The target is an HPt domain-containing protein from Chitinophaga, shown here as a sequence that may be only one domain of the whole. HPt domains are best known for passing phosphoryl groups along bacterial signalling pathways. The binder is a nanobody, a single antibody domain that reaches its target mainly through three loops, CDR1, CDR2 and CDR3. Nothing here was tested at the bench: the structures and the effects on binding are all model predictions. Residues are numbered sequentially along each chain, so the nanobody numbers need not match antibody numbering schemes.

Target sequence: MSDALYQPRFEFDTRLDSSLYLTYEQNECYALVVFENYVASIQLKLAELEDAVSDKDVSKIDLLAHAHISTYNYVGLSHIAEIMREIRHRVNTYDWDHVKHLTEQARVQTEDASPIISQELERLQLFIKNNQL

Starting nanobody: QVQLVESGGGLVQAGGSLRLSCAASGSINNVGAQGWYRQAPGKQRELVAAISGKDWTSYADSVKGRFTISRDNAKNTVYLQMNSLKPGDTAVYYCNLFQVDDDELAIYWGQGTQVTVSS

Folding the sequences together gives this model.
């Protein structure tokens, strides 16, 4: 049976996996913080991973990709979080061609998602502003 | 680790007022937002009021105009001023704190404080 009891006041863009919104305790201020943190940090985080892949630093790639799973899931980009899981799997078997390809794929998909995330951040800000006293 | 302690609950007549406090202690860094929630017997816990790190506030429709959330950063304390209380406001009230580190998100909860509004 589907658990459809949840009814958020703010409805995310359907291209985002909003199931993680339930973990914000239905608090739009928490979602706002998460989206702000994502926008502020994602370019640096990707660059760090790309550098580690270029250096073939297995332990650093594993660590960074692991952390990035949460980063992408928190804003509902679950398909990119799955790329991070695949990178971890492939680096542990030294599959450098796939690791490089998956990392490039993550960059492309992150850039494709950027306008969606920016729009959601603006929508969240407006929603919260309109619900202030 | 962060500990939250609520206080200020109690029994009050309908139309009355209460002020809840939520004091935070411990390893408090990079606080993203805080909130007050309530849970009545047999009901799901619901958000009542929230305050962001930039002091933006948000309220449930059922409490707008009656409840006010505020924060004193010097004391690491958040407040919920509850005016014009109704029997339907009877619940255990919980505060929480959403802490953001670059690599981790953490939500901490208080133990709850009972608010009972008699008709």
């Amino acid at each position: 049976m589907s658990d459809a009891l949840y009814q958020p006041r703010f409805e995310f863009d359907t291209r985002l996996d909003s199931s993680l919104y339930l973990t914000y305790e239905q608090n739009e201020c928490y979602a706002l913080v998460v989206f702000e943190n994502y926008v502020a940090s994602i370019q640096l985080k990707l660059a760090e991973l790309e550098d580690a892949v270029s250096d073939k630093d297995v332990s650093k790639i594993d660590l960074l990709a692991h952390a990035h799973i949460s980063t992408y899931n928190y804003v509902g980009l679950s398909h990119i979080a799955e790329i991070m899981r695949e990178i971890r799997h492939r680096v542990n078997t030294y599959d450098w061609d796939h690791v490089k390809h998956l990392t490039e794929q993550a960059r492309v998909q992150t850039e494709d998602a950027s306008p969606i995330i920016s729009q959601e951040l603006e929508r969240l800000q407006l929603f919260i502003k309109n619900n202030q006293l | 680790q962060v500990q939250l302690v609520e206080s200020g609950g109690g029994l009050v007549q309908a139309g009355g007022s209460l002020r809840l406090s939520c004091a935070a202690s411990g390893s408090i860094n990079n606080v993203g937002a805080q909130g007050w929630y309530r849970q009545a017997p047999g009901k799901q816990r619901e958000l009542v009021a929230a305050i962001s790190g930039k002091d933006w506030t948000s309220y449930a429709d059922s409490v707008k105009g009656r409840f006010t959330i505020s924060r004193d950063n010097a004391k690491n304390t958040v407040y919920l001023q509850m005016n014009s209380l109704k029997p339907g406001d009877t619940a255990v009230y919980y505060c929480n704190l959403f802490q953001v580190d670059d690599d981790e998100l953490a939500i901490y909860w208080g133990q709850g404080t009972q608010v009972t509004v008699s008709s």

The starting design sits mostly against helical surface on the target. From CDR3, Phe98 packs on target Tyr30, Val33 and Val34, while Asn96 hydrogen-bonds to Tyr30 and Leu105 rests on Tyr74. In CDR1, Ala33 lies against Cys29 and Tyr30. CDR2 covers a neighbouring patch: Trp56 packs on Leu32, Gln125, Ile128 and Gln132, and Ser58 hydrogen-bonds to Arg9. At the framework edge, Arg45 forms a salt bridge with Glu25.

This design is the first template. Each round changes one or two residues of the current template, and a variant replaces it only if it is predicted to be better.

### Round 1: Trp56Gln/Asn96His

One substitution falls in CDR2 and the other in CDR3. Trp56 lies across target Leu32, Gln125, Ile128 and Gln132; Asn96 hydrogen-bonds to Tyr30 and packs against it.

The pair scores below the template, which stays in place. Neither new side chain can be placed reliably in the model, so the contacts cannot explain the result. Gln56 does lack the broad aromatic surface of Trp, which may matter, but the two effects cannot be separated.

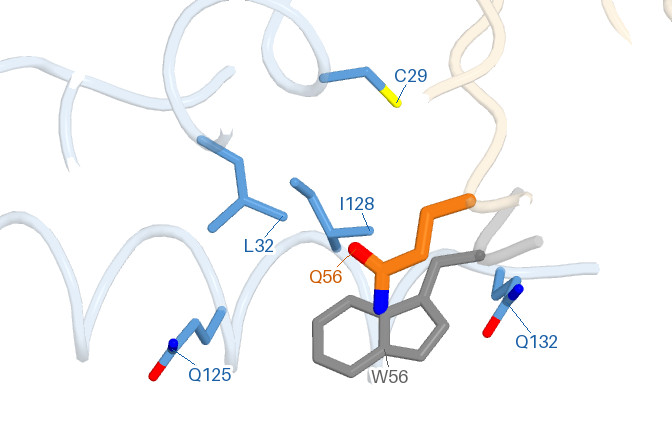
Trp56Gln in close-up, with the old side chain in gray, the new one in orange and target residues including Leu32, Gln125 and Ile128 in blue. Dashes in these pictures mark polar contacts in a single prediction; the discussion ignores those that don't recur across predictions.

### Round 2: Gln34Met/Thr57Ile

Gln34, in CDR1, makes only slight contact with target Asn27 and Tyr30. Thr57, in CDR2, is similarly light against Ile128, Asn131 and Gln132.

This double substitution is predicted to strengthen binding by a large margin and becomes the template. Ile57 now packs on Gln132, and its backbone hydrogen-bonds to the same residue. Met34 still just grazes Tyr30, and Ala33 loses its packing on Cys29. The larger, greasier Ile57 probably helps by burying more surface, though Met34 may contribute too.

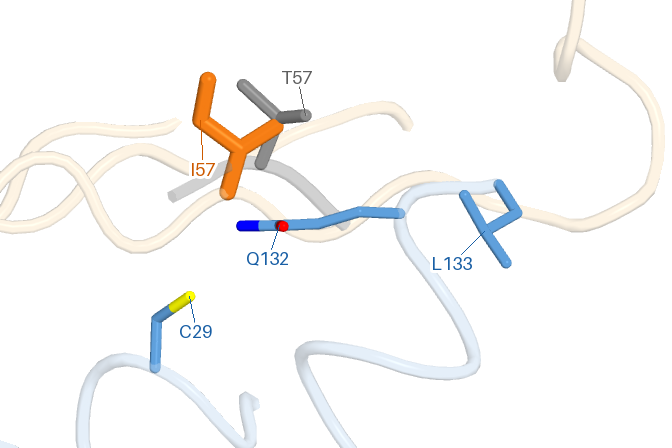
Thr57Ile beside target Cys29, Gln132 and Leu133.

### Round 3: Gly32Asn

Gly32 is in CDR1, where it has only glancing contact with target Val33.

The variant scores above the template and takes its place. Asn32 itself touches Val33 no more firmly than Gly did. The changes are around it: Val31 now packs on Val33, and both Ala33 and Ser52 pack on Cys29. In exchange, Tyr37 gives up its contacts with Glu25, and Tyr59 loses a backbone hydrogen bond to Arg9. The gain may come from this resettling, since the new side chain's own contacts do not account for it.

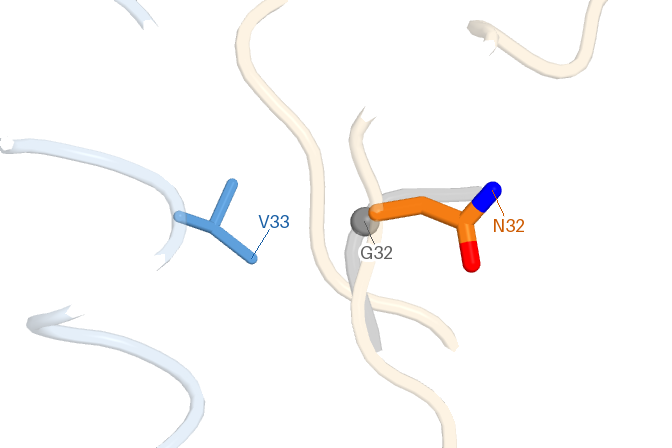
Gly32Asn in CDR1, shown with target Val33.

### Round 4: Lys54Thr

Lys54 sits in CDR2 and has no steady contact with the target.

Replacing it is predicted to weaken binding, so the template is unchanged. Thr54 merely brushes Glu36. Nearby, Asp55 loses its salt bridge with Lys129 and its backbone hydrogen bond to Gln132, and Ser52 comes away from Cys29, while Lys64 gains packing on Asn131. The losses around position 54 may contribute to the drop; the residue's own contacts do not explain it.

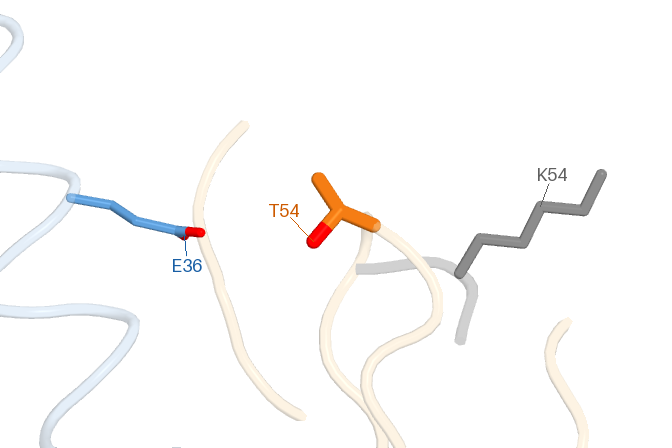
Lys54Thr in CDR2, near target Glu36.

### Round 5: Ile57Val/Leu105Phe

Ile57 packs on target Gln132 and hydrogen-bonds to it through its backbone. Leu105, in CDR3, packs on Tyr24 and Tyr74.

Together the substitutions are predicted to diminish binding, and the template stands. Phe105 actually reaches more of the target, packing on Thr23, Tyr24, Val34 and Tyr74 and adding a backbone hydrogen bond to Tyr74. Val57 keeps its packing on Gln132 but not the hydrogen bond, and Asp55 loses its salt bridge with Lys129. Val's smaller size may cost something at position 57, but the pair hides which change does the harm. Extra contacts alone do not guarantee a better design.

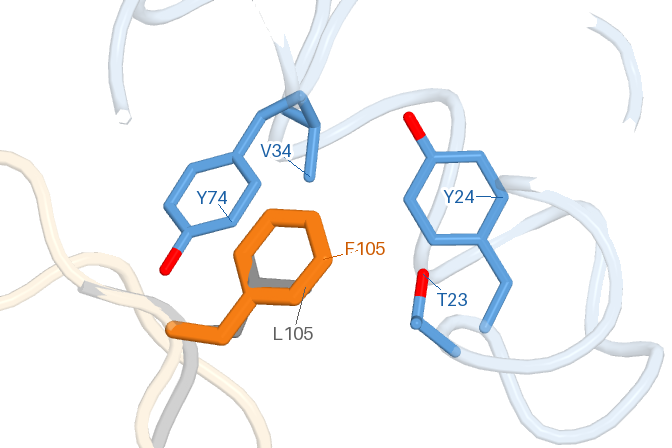
Leu105Phe among target Thr23, Tyr24, Val34 and Tyr74.

### Round 6: Phe98Ser/Val100Ile

Both positions are in CDR3. Phe98 packs on target Tyr30, Val33 and Val34, and Val100 packs on Asn37.

The variant scores far below the template and is dropped. Ser98 keeps only Tyr30, whereas Ile100 still packs on Asn37. Leu105 picks up Val34 and a backbone hydrogen bond to Tyr74, but Ala33 leaves Tyr30, and both Asp55 and Asp103 lose polar contacts. A likely reason is that small, polar Ser cannot cover the two valines as Phe does, although Ile100 was changed at the same time.

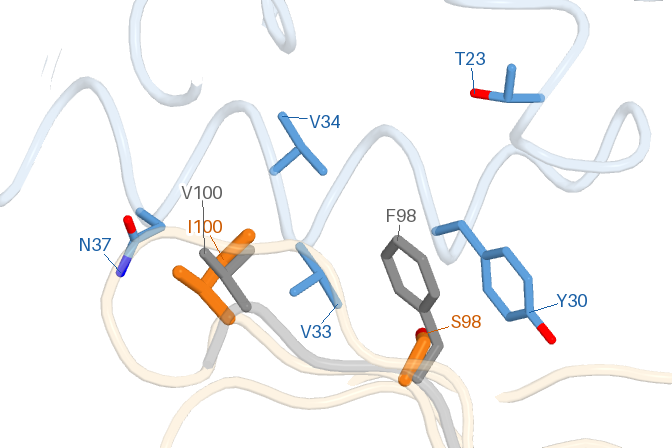
Phe98Ser and Val100Ile, with target Tyr30, Val33, Val34 and Asn37.

### Round 7: Asp103Arg

Asp103, in CDR3, forms a salt bridge with target Lys45, hydrogen-bonds to Thr71 and packs on Ala67.

Reversing its charge is predicted to weaken binding, and the template remains. Arg103 keeps only the packing on Ala67. The likely cause is that a positive side chain cannot pair with Lys45 and would tend to repel it.

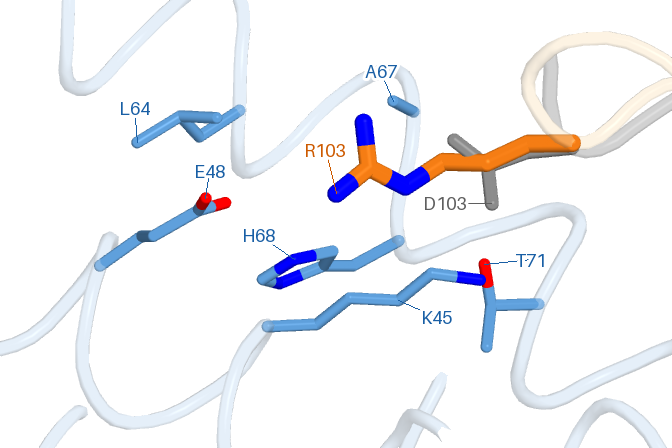
Asp103Arg near target Lys45, Ala67 and Thr71.

### Round 8: Ile107Ala

Ile107 lies towards the end of CDR3, in light contact with target Tyr30.

Trimming it to Ala leaves predicted binding about where it was, and the template is kept. Ala107 has no steady contact with the target. The old contact was slight, so there was probably little to lose.

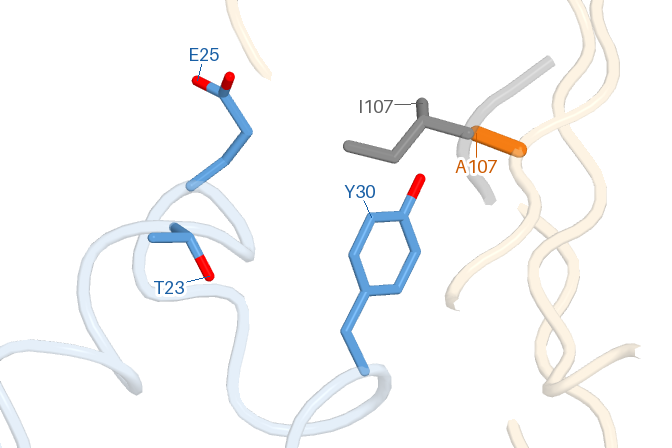
Ile107Ala near target Thr23, Glu25 and Tyr30.

### Round 9: Phe98Leu/Asp103Asn

Two CDR3 positions are revisited with milder changes. In the template, Phe98 covers target Tyr30, Val33 and Val34, while Asp103 pairs with Lys45, hydrogen-bonds to Thr71 and packs on Ala67.

The double variant scores below the template, which carries on. Leu98 holds Tyr30 and Val33 but not Val34, and Asn103 retains only Ala67. Elsewhere there are gains, such as a backbone hydrogen bond from Asn96 to Tyr30, and losses, including those of Asp55 with Lys129 and Glu104 with Tyr74. Losing aromatic surface at 98 and negative charge at 103 may both hurt; their shares are unknown.

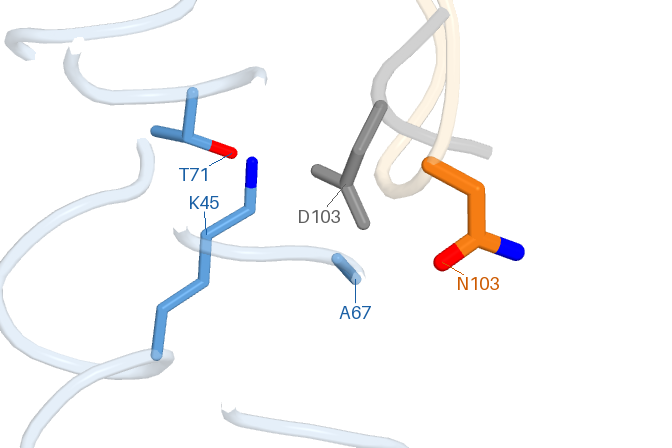
Asp103Asn, with target Lys45, Ala67 and Thr71.

### Round 10: Asn32Val/Trp56Arg

Asn32 brushes target Val33. Trp56 now packs on Leu32, Gln125, Ile128 and Lys129.

The pair is predicted to diminish binding greatly, so the template does not change. Neither new side chain has a dependable position in the model, which leaves the contacts silent. One plausible factor is that Arg56 brings positive charge close to Lys129, but Val32 could also be at fault.

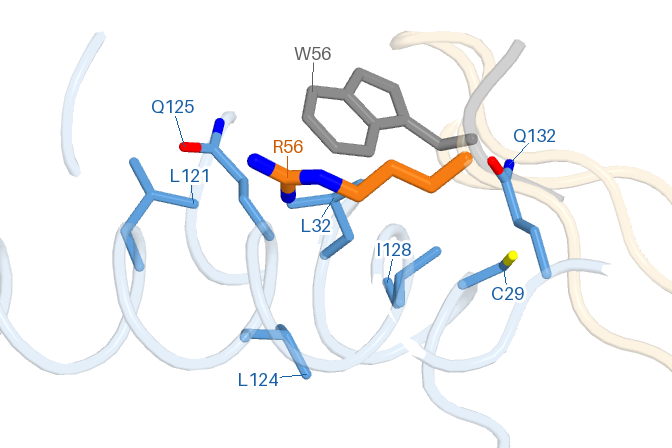
Trp56Arg laid onto the earlier design's pose, near target Leu32, Gln125 and Ile128.

### Round 11: Asp55Glu/Tyr59Met

Both substitutions are in CDR2. Asp55 forms a salt bridge with target Lys129 and a backbone hydrogen bond to Gln132; Tyr59 packs on Leu133.

Predicted binding is essentially level with the template, which is retained. Glu55 keeps both of Asp's contacts, as its matching charge would suggest. Met59 has no steady contact, so the loss of Leu133 appears to cost little in this combination.

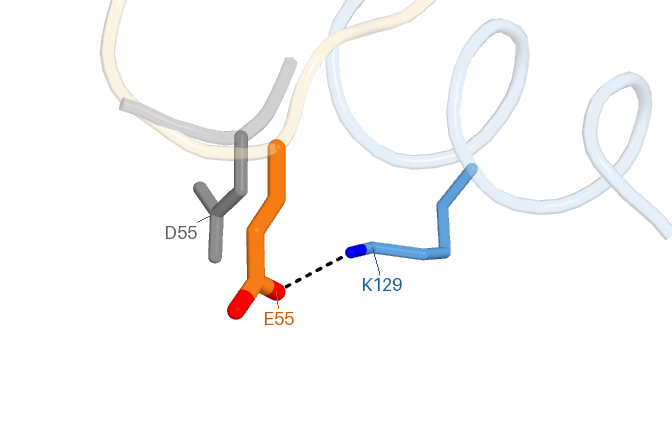
Asp55Glu facing target Lys129.

### Round 12: Tyr59Arg/Asp103Met

Tyr59 packs on target Leu133, and Asp103 has its salt bridge with Lys45, its hydrogen bond to Thr71 and its packing on Ala67.

This combination is predicted to weaken binding and is not adopted. The Arg59 side chain hydrogen-bonds to the backbone of Gln132. Met103 stays on Ala67 and gains a backbone hydrogen bond to Ser70, but Lys45 and Thr71 are lost. Ala33 and Ser52 also leave Cys29. Uncharged, nonpolar Met cannot replace Asp's polar contacts, which may explain part of the drop.

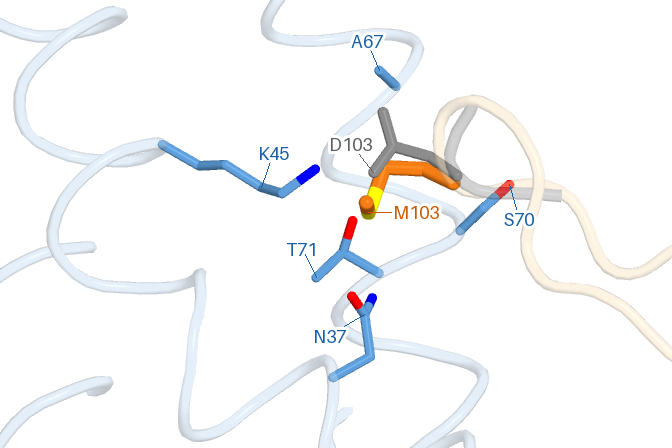
Asp103Met among target Lys45, Ala67, Ser70 and Thr71.

### Round 13: Glu104Arg/Ile107Leu

Glu104, in CDR3, hydrogen-bonds to target Ser70 and Tyr74. Ile107 touches Tyr30 lightly.

The variant scores about the same as the template, which stays. Arg104 only skims Tyr74, while Leu107 packs on Tyr30 and Val100 gains packing on Val34. Leu47, Asp55 and Leu105 each lose a contact. Gains and losses may roughly cancel, though the model does not show which matter.

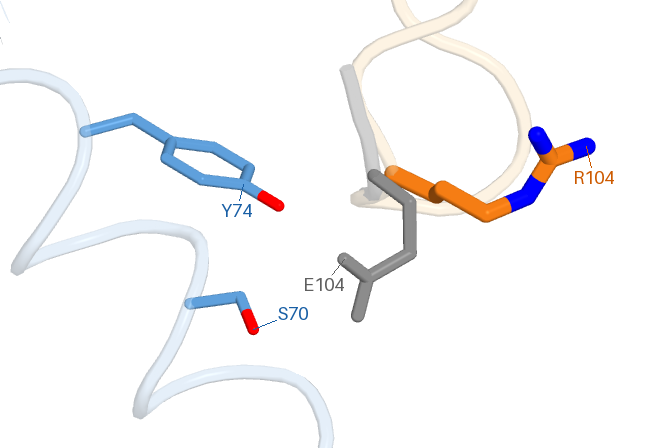
Glu104Arg beside target Ser70 and Tyr74.

### Round 14: Trp56His/Ser58Asn

Trp56 packs on target Leu32, Gln125, Ile128 and Lys129, and Ser58 hydrogen-bonds to Arg9.

Together these CDR2 substitutions score below the template, so it is kept. Asn58 holds Arg9 and adds a hydrogen bond to Glu28, yet His56 reaches only Leu32 and Gln125. Asp55 also loses its salt bridge with Lys129. The smaller His ring probably covers too little of the patch, though Asn58 cannot be cleared.

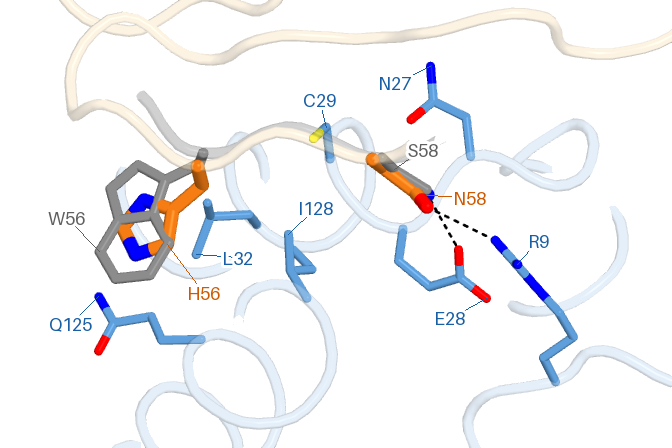
Trp56His and Ser58Asn, with target Arg9, Glu28, Leu32 and Gln125.

### Round 15: Val31Leu/Trp56Tyr

Val31, in CDR1, packs on target Val33 and Glu36. Trp56 is again the residue across Leu32, Gln125, Ile128 and Lys129.

The pair is predicted to boost binding and becomes the template. Tyr56 packs on the same four residues as Trp did, while Leu31 shifts from Val33 to Asn37 and keeps Glu36. Tyr likely works because it remains large and aromatic; the source of the improvement over Trp, or from Leu31, is not resolved.

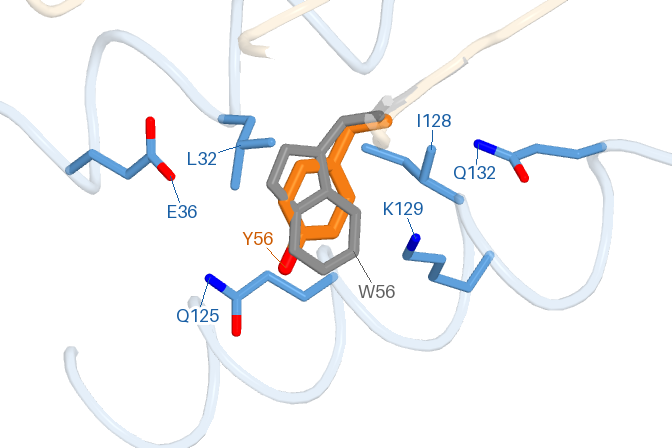
Trp56Tyr across target Leu32, Gln125, Ile128 and Lys129.

### Round 16: Asp103Ser

Asp103 still has its salt bridge with target Lys45, its hydrogen bond to Thr71 and its packing on Ala67.

Exchanging it for Ser makes no clear difference to predicted binding, and the template is unchanged. Ser103 hydrogen-bonds to both Lys45 and Thr71 and stays on Ala67. Its small polar side chain seems able to stand in for the charge.

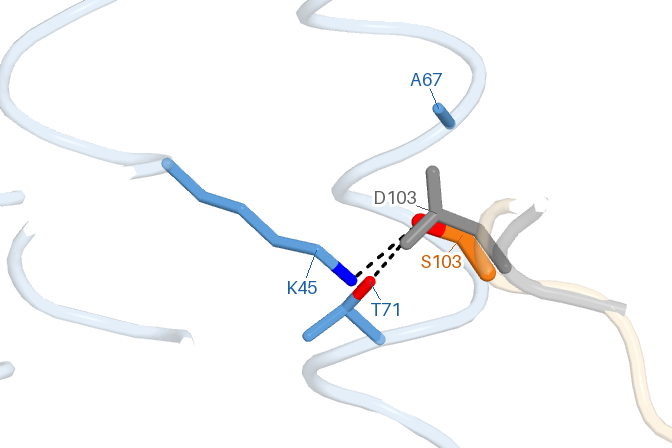
Asp103Ser, with target Lys45, Ala67 and Thr71.

### Round 17: Ile107Asp

Ile107 now packs on target Tyr30.

With Asp here, the variant comes out level with the template, which is kept. Asp107 still packs on Tyr30 and adds a hydrogen bond to it, which may offset the loss of a greasy side chain.

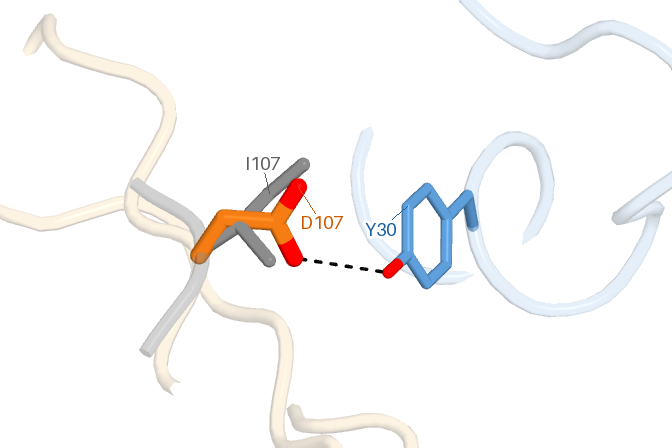
Ile107Asp against target Tyr30.

### The final design

The best design is the template set in round 15. It differs from the start by Val31Leu, Gly32Asn, Gln34Met, Trp56Tyr and Thr57Ile, and is predicted to bind far better.

Final nanobody: QVQLVESGGGLVQAGGSLRLSCAASGSINNLNAMGWYRQAPGKQRELVAAISGKDYISYADSVKGRFTISRDNAKNTVYLQMNSLKPGDTAVYYCNLFQVDDDELAIYWGQGTQVTVSS

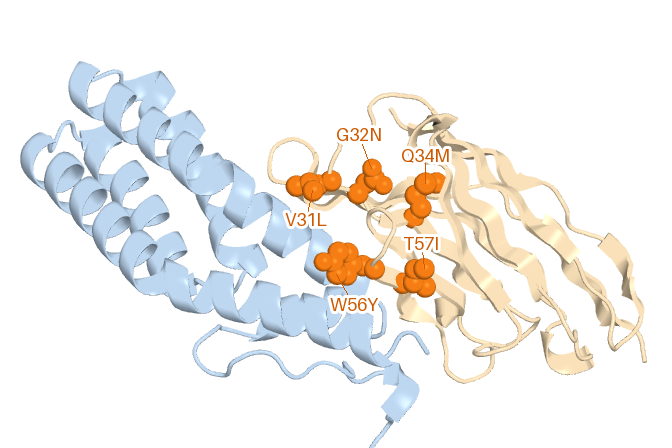
The whole final complex, with the target in pale blue, the binder in pale orange and the side chains that differ from the start as orange spheres.

### What this target wants from a binder

The predictions favor a large aromatic side chain at position 56, over Leu32, Gln125, Ile128 and Lys129. Trp and Tyr serve there; Gln, His and Arg all came with losses, though always alongside another change. Beside it, Ile57 is the best choice seen against Gln132, with the same caution about paired edits.

In CDR3, Phe98 suits the greasy surface of Tyr30, Val33 and Val34. Ser and Leu both appeared in weaker pairs. Position 103 wants a small polar partner for Lys45 and Thr71: Asp and Ser score alike, while Arg alone is worse, and Asn and Met fell within losing pairs.

In CDR1, Asn32 is favored over Gly, for reasons the contacts leave open. Leu31 and Met34 arrived in successful pairs, so their own value is unproven. Lys54 is best left alone despite its lack of steady contact.

Position 107 is forgiving, accepting Ala or Asp alone and Leu in a pair. Glu at 55, Met at 59 and Arg at 104 were also tolerated in pairs. The main things to avoid are positive charge facing Lys45, and probably near Lys129, and small or polar replacements for the aromatic residues at 56 and 98.